# Recognizing a helix and its flanking loops on a DUF4160 protein

This site on the DUF4160 domain-containing protein of *Butyrivibrio proteoclasticus* posed a problem of mixed chemistry. Its helix set charged side chains among nonpolar ones, so a binder had to cover greasy surface without stranding charges away from water or a partner.

Target sequence: MPSFPNLLGFKIFIWSNEGCPLEPAHIHVTDNIPSKNATKFWILSNGKVELASNGSHLSEKDLSRLKRALEDYTDVYVAKWEAYHNVKATFHDKMN

Starting antibody Fv: VH: QVQLVESGGGLVKPGGSLRLSCVSSGFLLNIPVISWVRQAPGGGLEWVANIDPESGTVYYVDSVKGRFTSSRDNTKNSLFLQLNSLRAEDTGIYYCTRLGFFTANWGQGTLVTVSS VL: DVVLTQSPLSLPVILGQPASISCRSSQSLVNSYGYNLLNWFQQRPGQSPRRLIYKASNRASGVPERFSGSGSGTDFTLEISRVEAEDVGIYYCMQNVQNPWTFGQGTKVEIK

Numbering is sequential along each chain. HC and LC mark the binder's heavy and light chains, and unprefixed residues belong to the target. All structures and outcomes were predicted by computer, and none was tested by experiment. Each round edited the baseline, the best design so far.

## The end of the helix

Round 1 made HC F101P + LC Y35R. HC F101 had rested on D75, while LC Y35 had hydrogen-bonded to E82 and touched K88. The predicted consequence was greatly weakened binding. No reliable pose emerged, so contacts could not explain the loss.

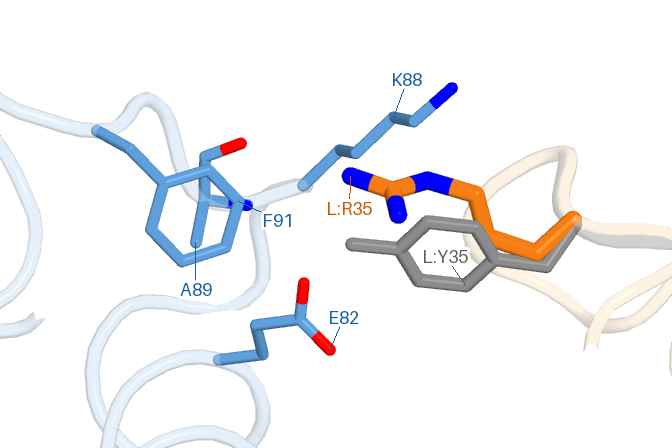
LC Y35R, laid onto the earlier pose near E82 and K88, with the old side chain gray, the new one orange and target residues blue. Only one of the repeated predictions is pictured each time, with dashes for its possible hydrogen bonds; the discussion ignores those that don't recur across predictions.

Round 2 made LC Y35H + LC N96D, changing the same partner of E82 and a residue without steady target contact. Set against the baseline, the variant's modelled binding was superior, and both edits were kept. LC H35 retained the E82 hydrogen bond, while LC Y33 lost its bond to that residue's backbone. HC F101 reached E82 and F91, and HC F102 reached I43. The smaller ring may have let these neighbors settle closer, though neither edit was tested alone.

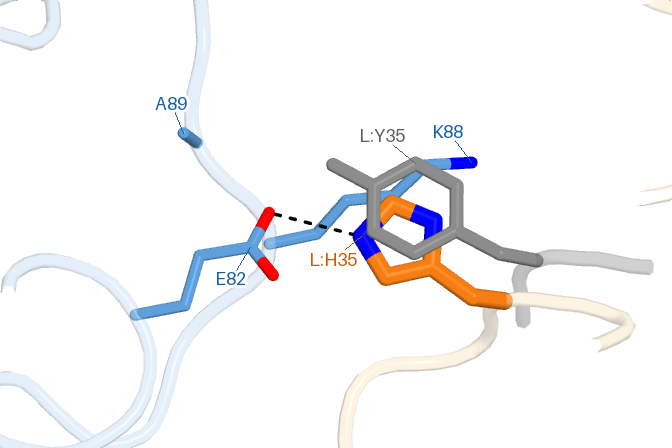
LC Y35H beside E82, K88 and A89.

## The helix flank and neighboring loops

Round 3 made HC I31V + HC F102L. The isoleucine had touched P5, Y73 and V76; the phenylalanine had nestled among I43, S45, N46, G47, T74, D75, V78 and F91. Due to the pair, the computed interaction was severely undermined. The pose shifted, HC V31 lost Y73, and HC L102 lay against G47, K48 and E71. Leucine probably filled the ring's pocket poorly, although valine may have shared the blame.

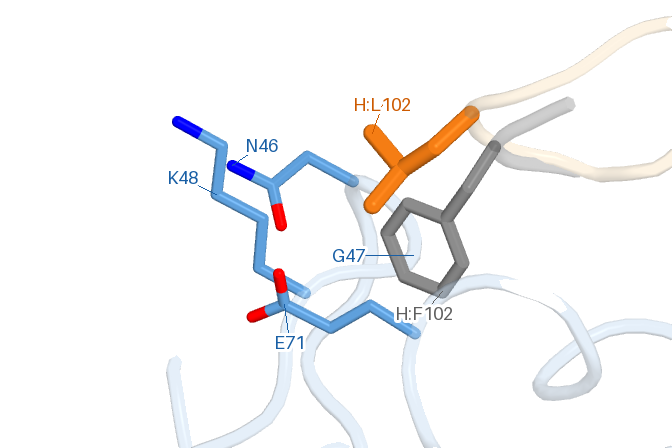
HC F102L near G47, K48 and E71, with the old binder laid onto the new pose.

Round 4, HC L28W + HC F102S, replaced that ring again, along with a leucine whose backbone had hydrogen-bonded to Y73. Against the baseline, the variant lost heavily on predicted affinity. In a shifted pose, HC W28 touched P5, L7 and Y73, and HC S102 bonded to the backbones of G47 and E71. These additions apparently could not repay the lost aromatic packing.

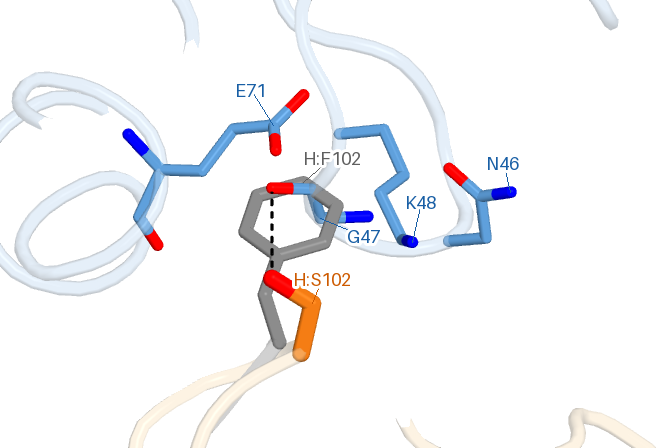
HC F102S near G47 and E71, with the old binder laid onto the new pose.

Round 5 made HC R98Q + LC Y33L. The arginine had formed a salt bridge with D75 and bonded to the D72 backbone; the tyrosine had covered E82, A83, N86 and V87. Modelled binding worsened sharply. The binder sat differently, with HC Q98 making no steady contact and LC L33 on D75 and V78. Removing the positive charge opposite D75 was a plausible cause.

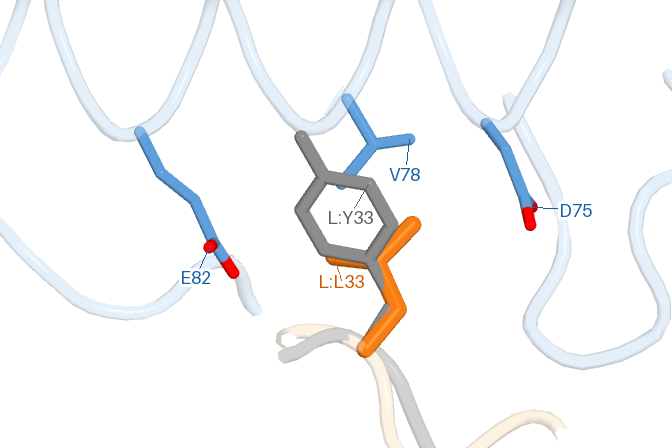
LC Y33L near D75, V78 and E82, with the old binder laid onto the new pose.

Round 6, HC G100Y + HC F102T, changed a glycine that had grazed D75 and the phenylalanine in the pocket. The computed consequence was much weaker binding. No dependable pose was available to distinguish crowding by tyrosine from loss of the phenylalanine ring.

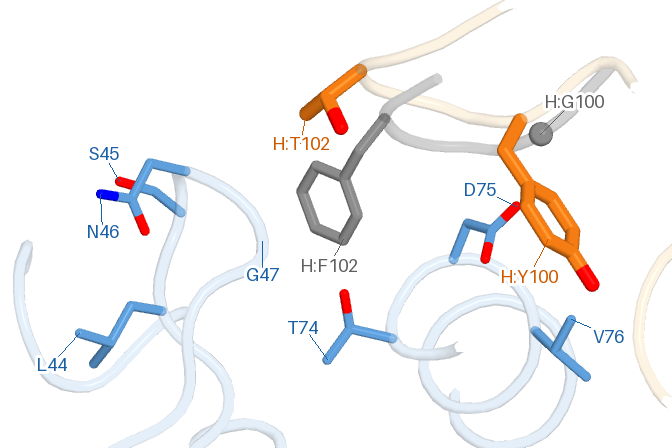
HC G100Y + HC F102T, laid onto the earlier pose near G47, T74 and D75.

Round 7 made HC L28I + HC F101W. The leucine's backbone had bonded to Y73, and the phenylalanine had spanned D75, V78, E82 and F91. Predicted binding was about indistinguishable from that of the baseline, which stayed. HC I28 kept the bond, but HC W101 touched only V78, and HC F102 lost I43 and S45. These thinner contacts did not explain the tie.

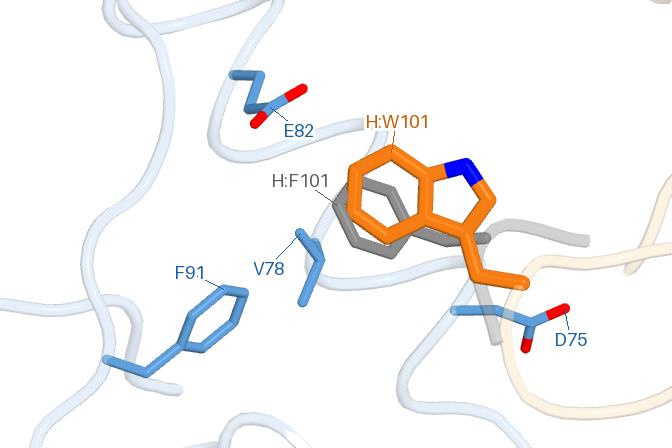
HC F101W beside D75, V78, E82 and F91.

Round 8, HC F27Y + HC F102Y, added hydroxyls to a ring resting on Y73 and to the pocket ring. With these edits, the modelled interaction was undermined. HC Y27 added contact with D72. HC Y102 bonded to the S45 and G47 backbones but lost I43, F91 and the helix, suggesting that its hydroxyl drew it away from nonpolar partners.

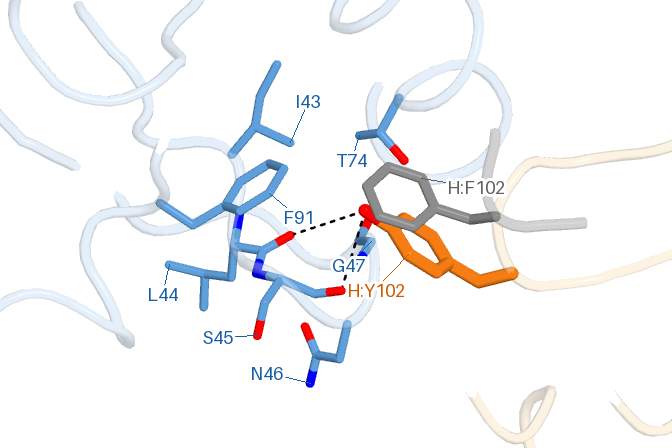
HC F102Y among I43, S45, G47 and F91.

## Along the helix, from Y73 to E82

Round 9 made HC F101Y + LC Y33L, changing two rings that had met E82, one beside V78 and the other beside V87. The variant won on predicted affinity and became the baseline. HC Y101 kept its predecessor's packing and added a hydrogen bond to E82, while LC L33 still covered E82, N86 and V87. Giving the carboxylate another donor probably helped, though the edits were not separated. The result also cast suspicion on HC R98Q in round 5.

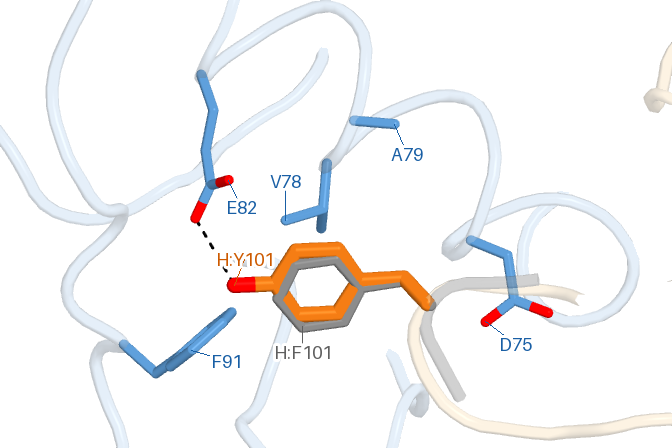
HC F101Y beside V78, E82 and F91.

Round 10, HC I31L + HC Y101I, replaced the isoleucine on P5, Y73 and V76 and the tyrosine bonded to E82. Computed binding worsened. HC L31 lost V76, and HC I101 lost E82 and F91, presumably because isoleucine lacked both the reach and the hydroxyl.

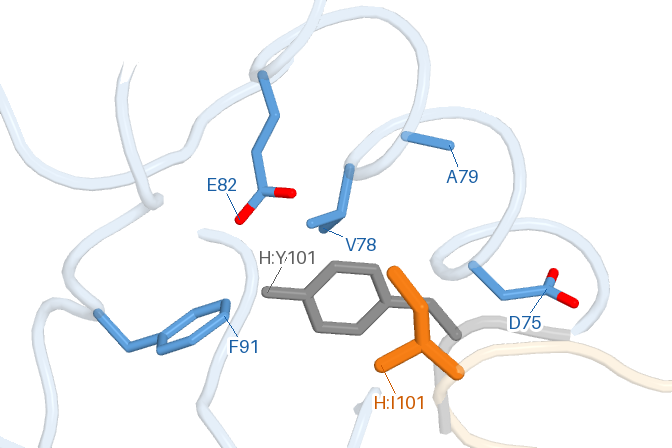
HC Y101I beside D75, V78 and E82.

Round 11 made HC G26D + HC P32L, at residues that had only brushed D72 and V76, respectively. The predicted consequence was essentially preserved binding, and the baseline stood. HC L32 met Y73, and the backbones of HC Y101 and HC T103 bonded to D75, but HC I31 lost V76. Gains and losses may have cancelled.

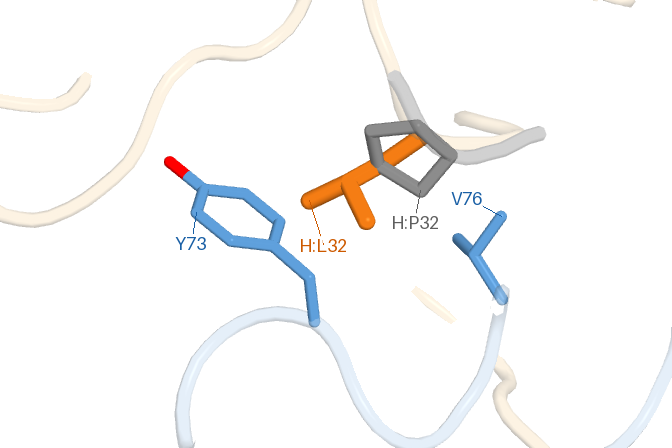
HC P32L beside Y73 and V76.

## The loops around S45 and V87

Round 12 made LC L33I + LC Y54W. The leucine had covered E82, N86 and V87, and the framework tyrosine had skimmed S45. Compared with the baseline, modelled binding was practically indistinguishable, and neither edit was kept. LC I33 held the same partners, while LC W54 had no steady one, suggesting tolerant positions.

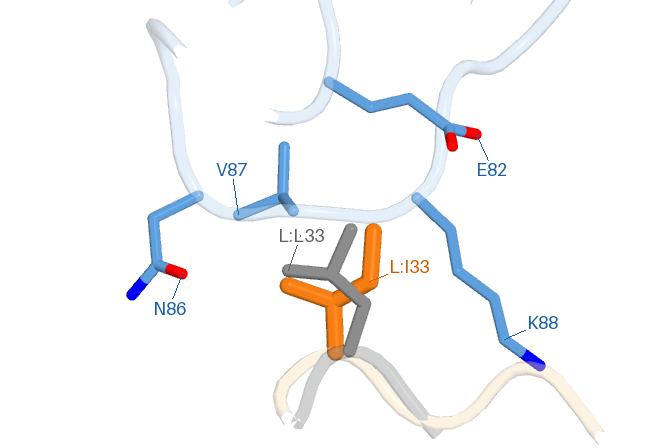
LC L33I beside E82, N86 and V87.

Round 13, HC F102A + LC G34P, changed the pocket ring and a glycine whose backbone had bonded to K88. Due to these edits, the predicted interaction was badly undermined. No trustworthy pose resulted. Either edit could have been responsible, since alanine fills little space and proline restricts the backbone and lacks an amide hydrogen.

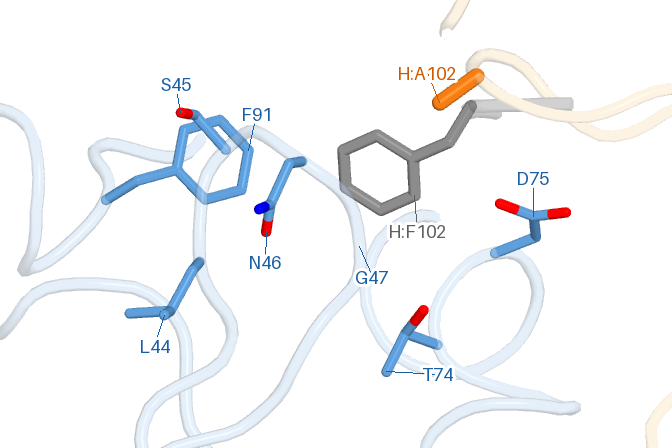
HC F102A, laid onto the earlier pose near G47, T74 and F91.

Round 14, HC L28F + LC L33P, replaced the leucine bonded to Y73 and the one covering E82, N86 and V87. The variant roughly tied on computed affinity and was set aside. HC F28 had no steady contact, and LC P33 lost N86. New hydrogen bonds, from LC S32 to N86 and from the HC Y101 and HC T103 backbones to D75, perhaps compensated.

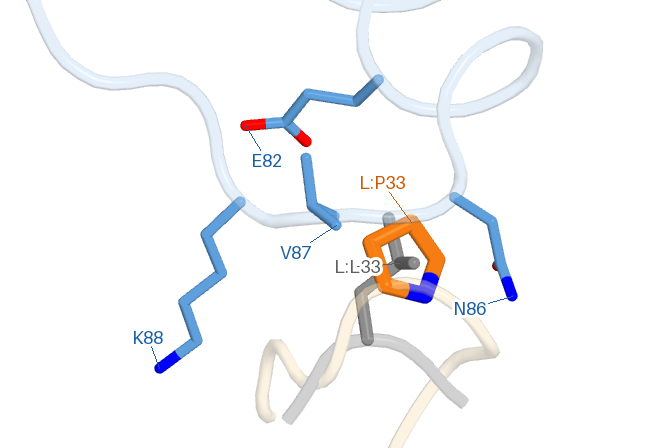
LC L33P beside E82, N86 and V87.

## The patch around Y73 and V76

Round 15, HC P32K + HC Y101H, changed the proline grazing V76 and the tyrosine spanning D75, V78, E82 and F91. Predicted binding worsened greatly. HC K32 touched Y73 and V76, bonded to the D72 backbone and formed a salt bridge with D75, but HC H101 contacted only D75. Lost tyrosine contacts, or the cost of stripping water from lysine, may have outweighed the gains.

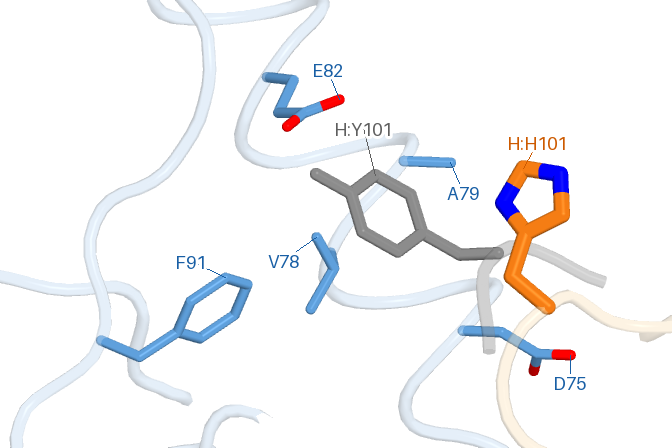
HC Y101H beside D75, V78, E82 and F91.

Round 16, HC L28I + HC P32F, replaced the leucine bonded to Y73 and the same proline near V76. The modelled consequence was strengthened binding, and both edits were kept. HC I28 retained its backbone bond and lay against P5 and Y73, while HC F32 covered Y73 and V76. The HC Y101 and HC T103 backbones bonded to D75, although HC R98 lost its bond to D72. Together, the edits probably buried this nonpolar patch more fully.

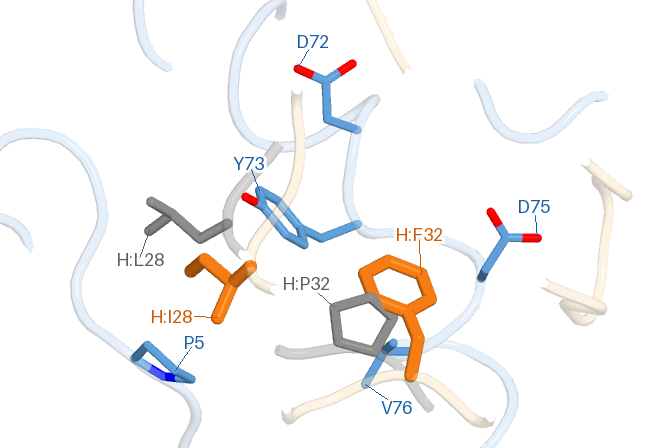
HC L28I + HC P32F beside P5, Y73 and V76.

## The whole interface

The round 16 design was the best overall, carrying HC L28I + HC P32F + HC F101Y and LC Y33L + LC Y35H + LC N96D. Its interface was modelled confidently, and its predicted binding far surpassed that of the start.

Final sequence: VH: QVQLVESGGGLVKPGGSLRLSCVSSGFILNIFVISWVRQAPGGGLEWVANIDPESGTVYYVDSVKGRFTSSRDNTKNSLFLQLNSLRAEDTGIYYCTRLGYFTANWGQGTLVTVSS VL: DVVLTQSPLSLPVILGQPASISCRSSQSLVNSLGHNLLNWFQQRPGQSPRRLIYKASNRASGVPERFSGSGSGTDFTLEISRVEAEDVGIYYCMQDVQNPWTFGQGTKVEIK

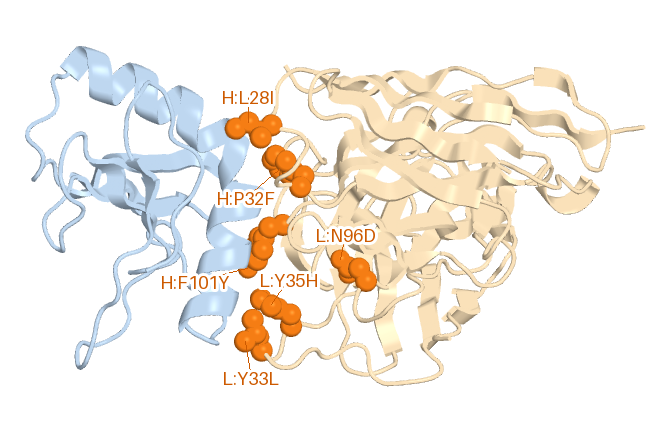
The final complex, with the target pale blue, the binder pale orange and side chains differing from the start as orange spheres.

The predictions favored a binder that combined nonpolar packing with partners for the helix's charges. At the center, they favored HC F102 in the pocket lined by I43, V78 and F91, and HC Y101 lying along the helix and bonding to E82. Hydrophobic HC I28, HC I31 and HC F32 covered P5, Y73 and V76. HC R98 and HC T103 met D75, LC H35 met E82, the LC G34 backbone met K88, and the unedited HC E54 paired with K80. LC position 33 tolerated several nonpolar side chains.

Although edits always came in pairs, the predictions argued against replacing HC F102, neutralizing HC R98, or shrinking HC position 101. Variants that gained polar bonds while surrendering the central aromatic packing were consistently predicted to bind less well.